Biochemist: A proline sits directly after a cysteine in the site on this ferredoxin from a Candidatus Verstraetearchaeota archaeon, and a helical minibinder of 79 residues is modelled against it.

The target sequence, possibly one domain of the protein, is: MIKVKIIEERCIGCGGCIALAPKIFEYSEEAIAQIKNEFRIENKRNFGLIPDKFVENIKHIVKLCPTYAIEIEE

The starting binder is: NKRRRRLIRRRRRLMREYLSEKHLDEMLSNMSKSVAKTMLANFMHNGLLDVFYELVKKYGGKHPDKIKAIDEFIEENIQ

Co-folded model of the target and the binder:
């Protein structure tokens, strides 16, 4: 399992993470990225615990985000 | 809408701050056609496409195929 954080203040709503990983990411009401409920840590929409099988996809998303709003945490 | 305009101005500043030449090169190198269409459409809807295009014209010289595809998107959608 890997921890993923969305820095909401940096997210500009490009939709790249949702396009690449629709099982993990979705649009919030504010049209920024949020983590789907089933993966959330402490019910926080911007903090998730993700299965290792998605790790390479997440690494790709980190690089694709225009503002580096998505980070892999320890 | 004052809140929306403030949000758009903030997001335009964020794009200019974080989308360096190196980062843009990395994005364009890794961007599939379908992901690019989604991102361009969202940029257009949110008032970011002109900033993104400016940076692509400035820094995206290694990716002539991507520049051409963006040009075509703009022509098809902006008139």

Structural biologist: That proline is the target's Pro66, in a loop beside Cys65 and Thr67. Another target loop carries Ile12 and Cys14. Every structure and binding outcome here is a computational prediction, not a measurement. Each step mutates the reference, meaning the best binder so far, and is compared with it.

Biochemist: The first step changes the binder's tyrosine 18 to tryptophan in helix 1 and phenylalanine 43 to methionine in helix 3. What happens?

Structural biologist: Predicted binding is about the same, so the reference stays. Trp18 rests against the target's Arg10 and Thr67 as the tyrosine does, but loses the hydrogen bond to Arg10. Met43 only grazes the target's Cys14 and Pro66, which the phenyl ring covers. The binder's Arg11 gains a hydrogen bond to the backbone of target Glu30, so effects may be cancelling.

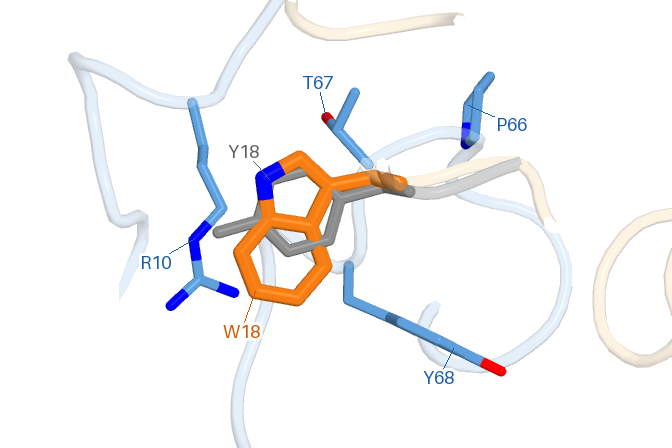
Tyrosine 18 to tryptophan near the target's Arg10, Pro66, Thr67 and Tyr68, with the old side chain gray, the new one orange and target residues blue. Dashes in these pictures mark polar contacts in a single prediction; the description keeps to bonds found in a majority of the models.

Biochemist: What about the binder's own arginine 10 to lysine, in helix 1?

Structural biologist: Computed binding hardly moves, and arginine stays. It lies against the target's Glu9 and hydrogen bonds to its backbone, whereas lysine scarcely reaches that residue. I infer that this contact contributes little.

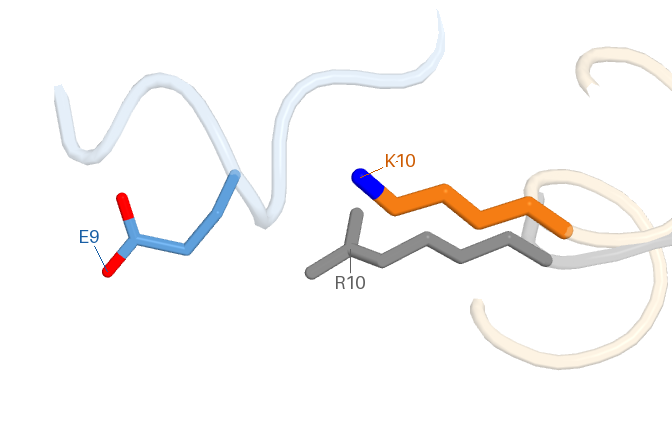
Arginine 10 to lysine, with the target's Glu9.

Biochemist: And arginine 11 to tyrosine with tyrosine 18 to leucine, both in helix 1?

Structural biologist: That pair is a predicted loss and is dropped. In the reference, Arg11 lies on the target's Ile12, and Tyr18 on its Arg10 and Thr67. The mutant cannot be placed reliably on the target, so there are no new contacts to interpret, and neither mutation can be singled out.

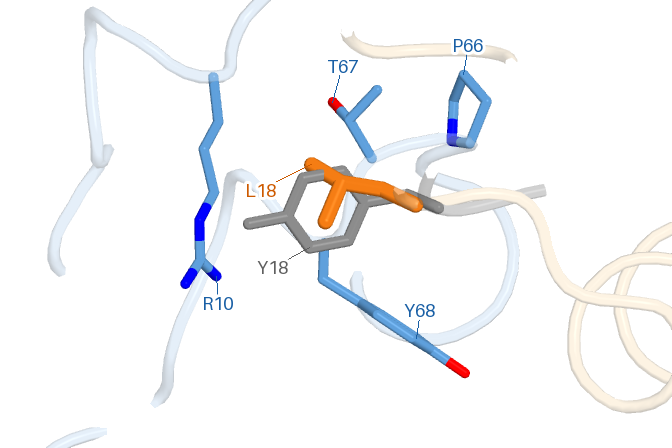
Tyrosine 18 to leucine, with the target's Arg10, Pro66, Thr67 and Tyr68.

Biochemist: How does tyrosine 18 to phenylalanine do alone?

Structural biologist: It is level with the reference by the score, and tyrosine remains. Removing the hydroxyl removes the hydrogen bond to the target's Arg10, but the ring still sits against that arginine and Thr67. Together with the tryptophan result, this suggests that the aromatic surface matters more than the bond.

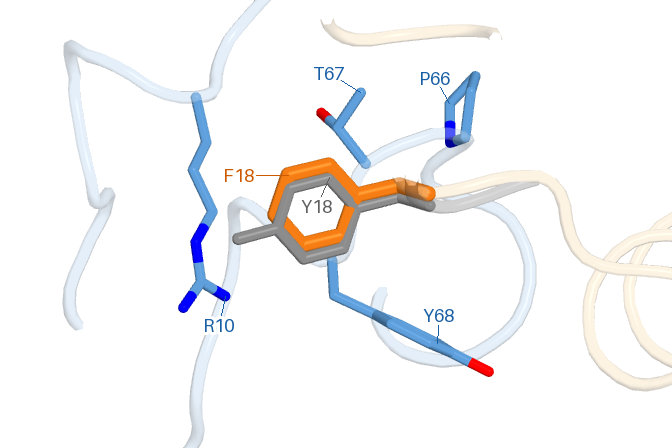
Tyrosine 18 to phenylalanine, with the target's Arg10, Pro66, Thr67 and Tyr68.

Biochemist: Next come leucine 14 to isoleucine in helix 1 and leucine 19 to phenylalanine in the following loop.

Structural biologist: Predicted binding is weaker, and neither is kept. Ile14 preserves the leucine's contacts with the target's Arg10 and Ile12 and adds Thr67. Phe19 settles against Pro66, which Leu19 only brushes, and the binder's Arg11 again bonds to the backbone of target Glu30. These added contacts don't explain the loss.

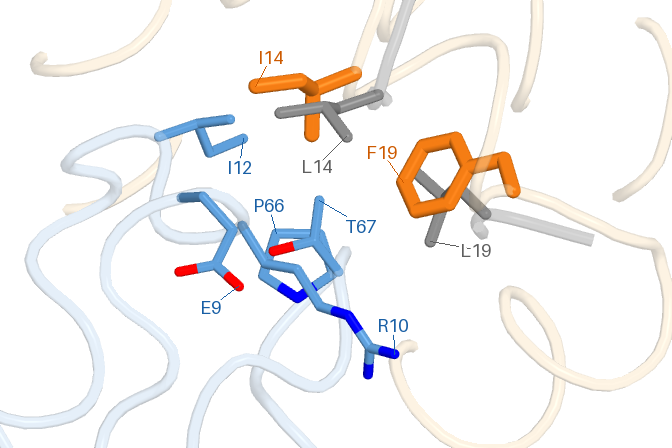
Leucine 14 to isoleucine and leucine 19 to phenylalanine, with the target's Glu9, Arg10, Ile12, Pro66 and Thr67.

Biochemist: What does phenylalanine 43 to glutamine do?

Structural biologist: It makes a poorer predicted binder, so phenylalanine stays. The ring spans the target's Cys14 and Pro66, while glutamine makes only faint contact with Cys14. Methionine also makes little contact here and is tolerated, though in a double mutant, so the trouble may be a polar amide in nonpolar surroundings.

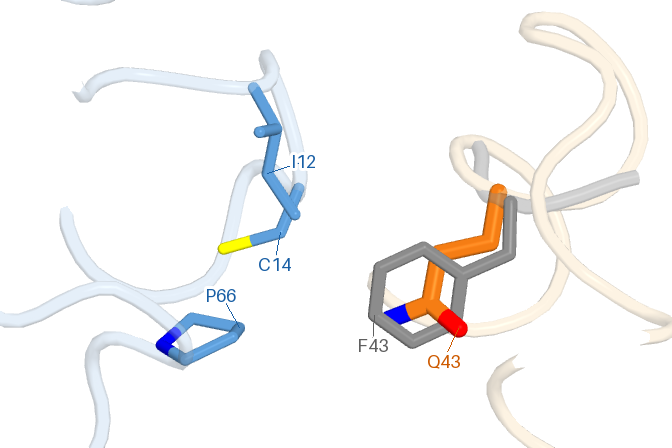
Phenylalanine 43 to glutamine, with the target's Ile12, Cys14 and Pro66.

Biochemist: In helix 2, how does asparagine 30 to glutamate fare?

Structural biologist: Computed binding goes up, and this becomes the reference. Asn30 touches the target's His60, with a hydrogen bond involving backbone. Glu30, one carbon longer, hydrogen bonds to His60 and also lies along the target's Lys63. The extra reach plausibly helps, and its charge may suit the lysine. The binder's Arg10 meanwhile loses its packing against target Glu9.

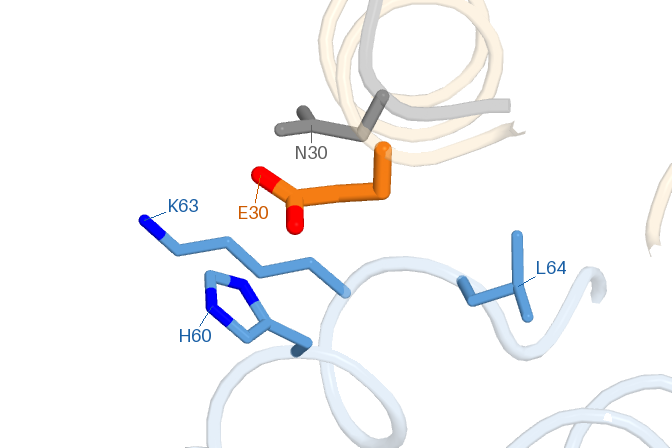
Asparagine 30 to glutamate, with the target's His60, Lys63 and Leu64.

Biochemist: And methionine 39 to glutamate, in helix 3?

Structural biologist: That is inferior by the score and is discarded. Met39 reaches across the target's Cys14, Gly16, Leu64 and Pro66, while glutamate retains only Gly16. A carboxylate is costly to strip of water and probably suits this nonpolar patch badly. The bond from the binder's Arg11 to the backbone of target Glu30 reappears without making up the difference.

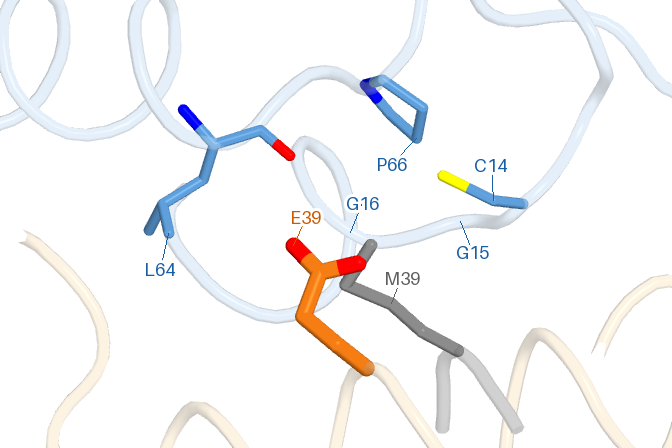
Methionine 39 to glutamate, with the target's Cys14, Gly15, Gly16, Leu64 and Pro66.

Biochemist: What comes of leucine 19 to tyrosine?

Structural biologist: Predicted binding is much weaker, and the reference stands. Leu19 now rests on the target's Pro66, and so does the tyrosine. The losses are elsewhere: the binder's Met31 leaves the target's Leu64, and its Phe43 leaves Pro66. A large ring in this loop may displace neighbouring parts of the binder, which would also fit the earlier pair containing Phe19.

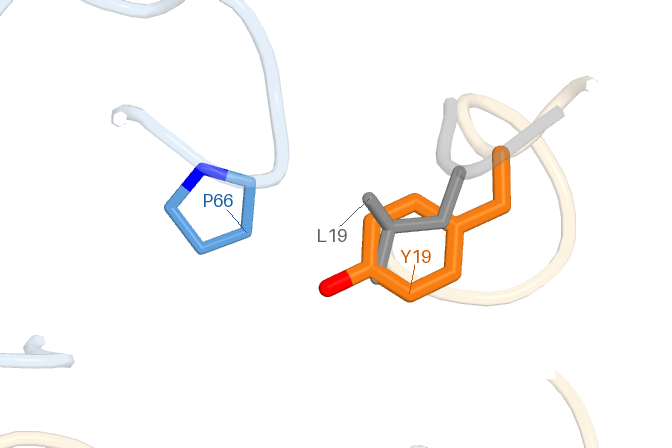
Leucine 19 to tyrosine, with the target's Pro66.

Biochemist: Suppose tyrosine 18 goes to glycine and, in helix 2, methionine 27 to leucine?

Structural biologist: Computed binding goes down, so both are left behind. Gly18 gives up the target's Arg10 and Thr67 and only skims Pro66. Leu27 touches the target's Leu64 and Pro66, as methionine does. The missing ring is the likelier cause, and glycine also tends to destabilize helices, but this step cannot separate the two mutations.

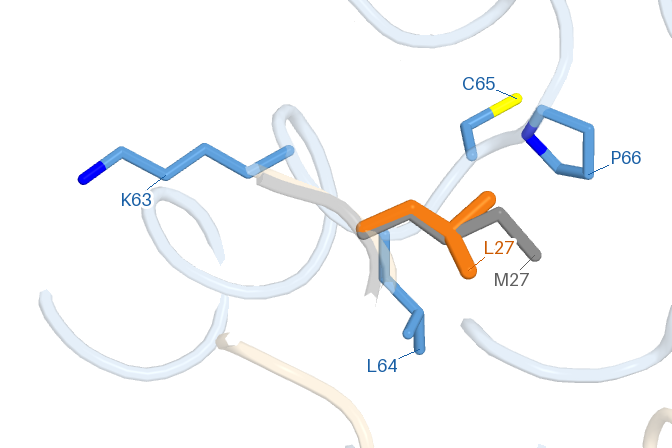
Methionine 27 to leucine, with the target's Lys63, Leu64, Cys65 and Pro66.

Biochemist: Then what about methionine 27 to phenylalanine by itself?

Structural biologist: The result is a predicted loss, and methionine is retained. Phe27 still meets the target's Leu64 and Pro66, but the binder's Met31 loses Leu64 and its Thr38 loses the target's Ala19, although its Arg10 regains packing against Glu9. My reading is that a rigid ring fits less easily here than a flexible chain.

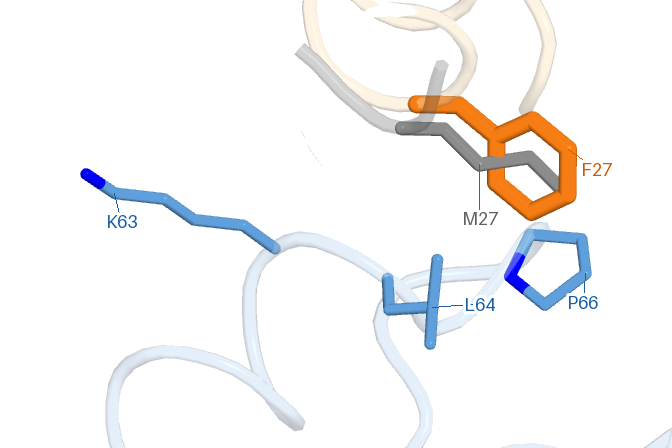
Methionine 27 to phenylalanine, with the target's Lys63, Leu64 and Pro66.

Biochemist: Arginine 10 to lysine comes up again, now in the binder carrying Glu30. What is the outcome?

Structural biologist: Predicted binding is essentially unchanged, and the mutation is not adopted. The hydrogen bond to the backbone of target Glu9 disappears, leaving a glancing contact. That bond looks dispensable in both backgrounds.

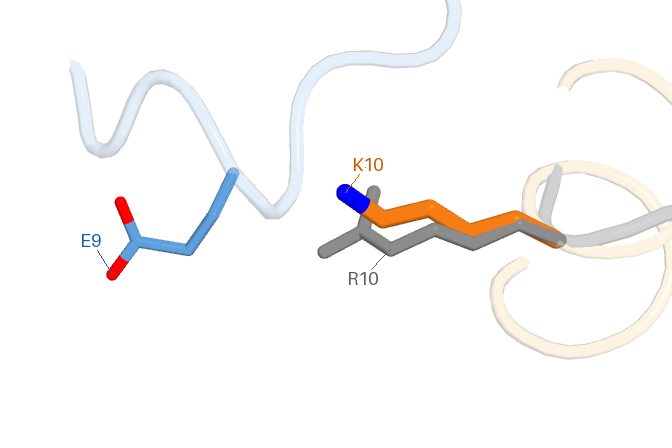
Arginine 10 to lysine, shown beside the target's Glu9.

Biochemist: How about arginine 12 to lysine in helix 1, with alanine 41 to lysine in helix 3?

Structural biologist: The pair gives a better predicted binder, and both enter the reference. Neither position touches the target consistently, before or after. The binder's Asn46 does gain a hydrogen bond to the backbone of target Gly13, so helix 3 may sit a little differently. Direct contacts don't account for the gain, and neither lysine can take the credit alone.

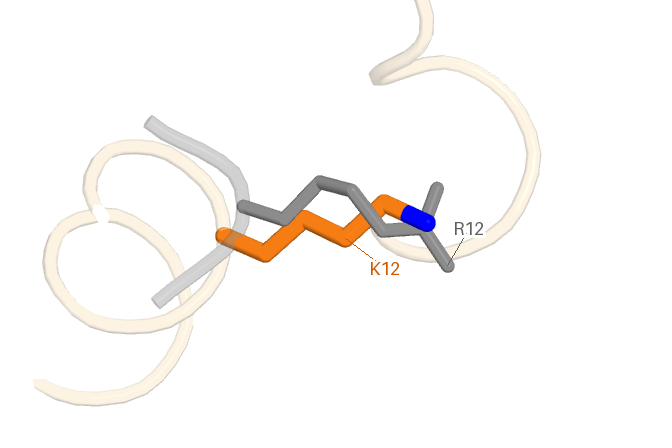
Arginine 12 to lysine, with no target residue near enough to draw.

Biochemist: What if the charge is reversed, with the binder's glutamate 30 to arginine?

Structural biologist: Computed binding holds about steady, so glutamate stays. Arginine still lies along the target's His60 and Lys63, though without the hydrogen bond to His60. The binder's Thr38 picks up target Gly15, while its His23 loses a bond to the Pro66 backbone and its Glu26 loses one to Tyr68. Since either charge serves, reach probably matters more at position 30 than attraction to the lysine.

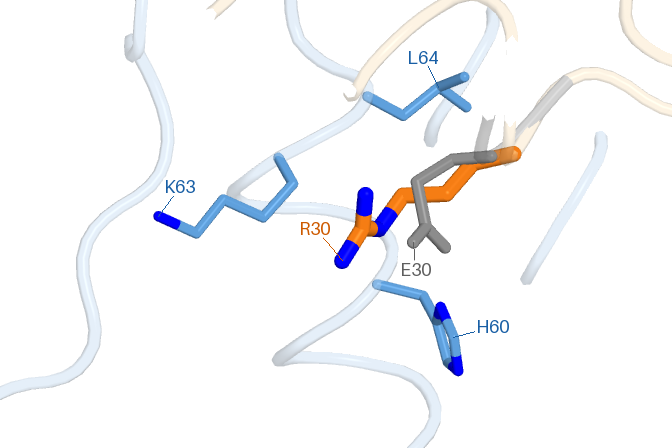
Glutamate 30 to arginine, with the target's His60, Lys63 and Leu64.

Biochemist: And glutamate 30 to glutamine together with methionine 39 to leucine?

Structural biologist: Predicted binding is weaker, and the pair is set aside. Gln30 keeps the hydrogen bond to the target's His60 and the contact with Lys63, but no longer packs against the histidine. Leu39 holds only the target's Cys14, giving up Gly16, Leu64 and Pro66. The binder's Glu26 also loses its bond to Tyr68. I suspect that branched leucine lacks methionine's reach, though neither mutation is isolated.

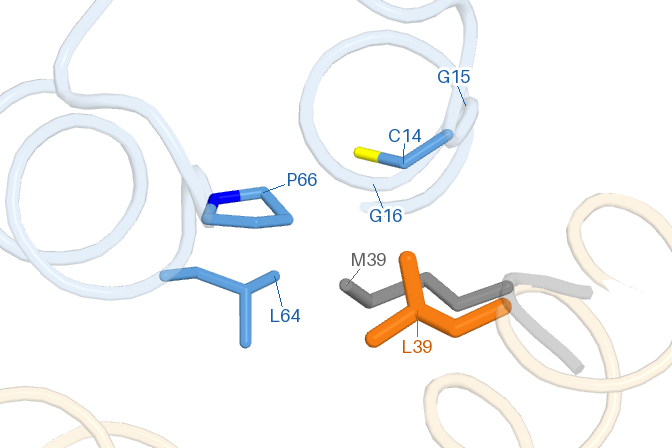
Methionine 39 to leucine, with the target's Cys14, Gly15, Gly16, Leu64 and Pro66.

Biochemist: What does leucine 19 to isoleucine give?

Structural biologist: It is superior by the score and becomes the reference. Both isomers rest on the target's Pro66, but the surrounding contacts shift. The binder's Met15 takes over from its Leu14 on target Ile12, and its Glu30 reaches Leu64. Its His23 trades a hydrogen bond to the Lys63 backbone for one to Tyr68. Branching nearer the backbone may reshape the loop and seat the flanking helices better, without a ring's bulk.

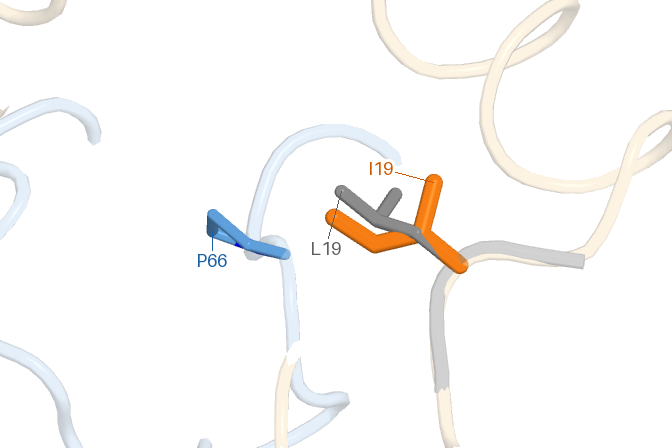
Leucine 19 to isoleucine, with the target's Pro66.

Biochemist: Which design is the best overall?

Structural biologist: That one. It carries Lys12, Ile19, Glu30 and Lys41, its interface is modelled with confidence, and its predicted binding is far stronger than the starting binder's.

Its sequence is: NKRRRRLIRRRKRLMREYISEKHLDEMLSEMSKSVAKTMLKNFMHNGLLDVFYELVKKYGGKHPDKIKAIDEFIEENIQ

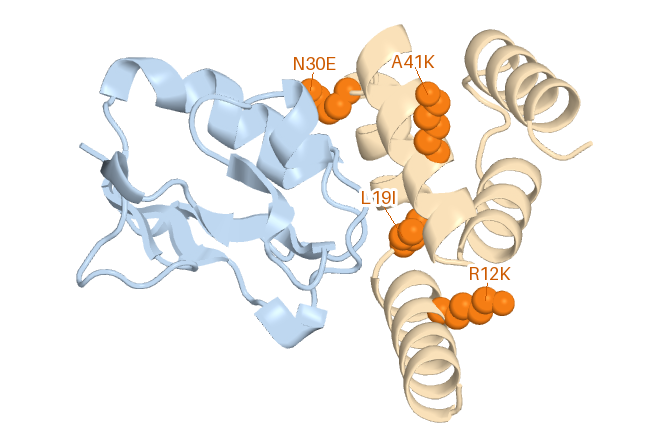
The final complex, with the target pale blue, the binder pale orange and the side chains that differ from the start as orange spheres.

Biochemist: So what does this target want from a binder?

Structural biologist: The predictions favor nonpolar cover over the target's Cys14, Leu64 and Pro66. On the binder, that means flexible methionines at 27 and 39, a hydrophobic residue such as phenylalanine at 43, and compact isoleucine at 19. They also favor an aromatic ring at 18 against the target's Arg10 and Thr67, and a long side chain at 30, glutamate or arginine, along His60 and Lys63. The binder's His23, Asn42 and Asn46 hydrogen bond to the backbone of the target's loops, though no step mutates them. Lys12 and Lys41 are favored as a pair, and binder position 10 accepts lysine or arginine.

The predictions argue against rings at 19 and 27, a carboxylate at 39 and a polar amide at 43. Less certainly, because those mutations come in pairs, they also disfavor leucine at 39 and giving up the ring at 18.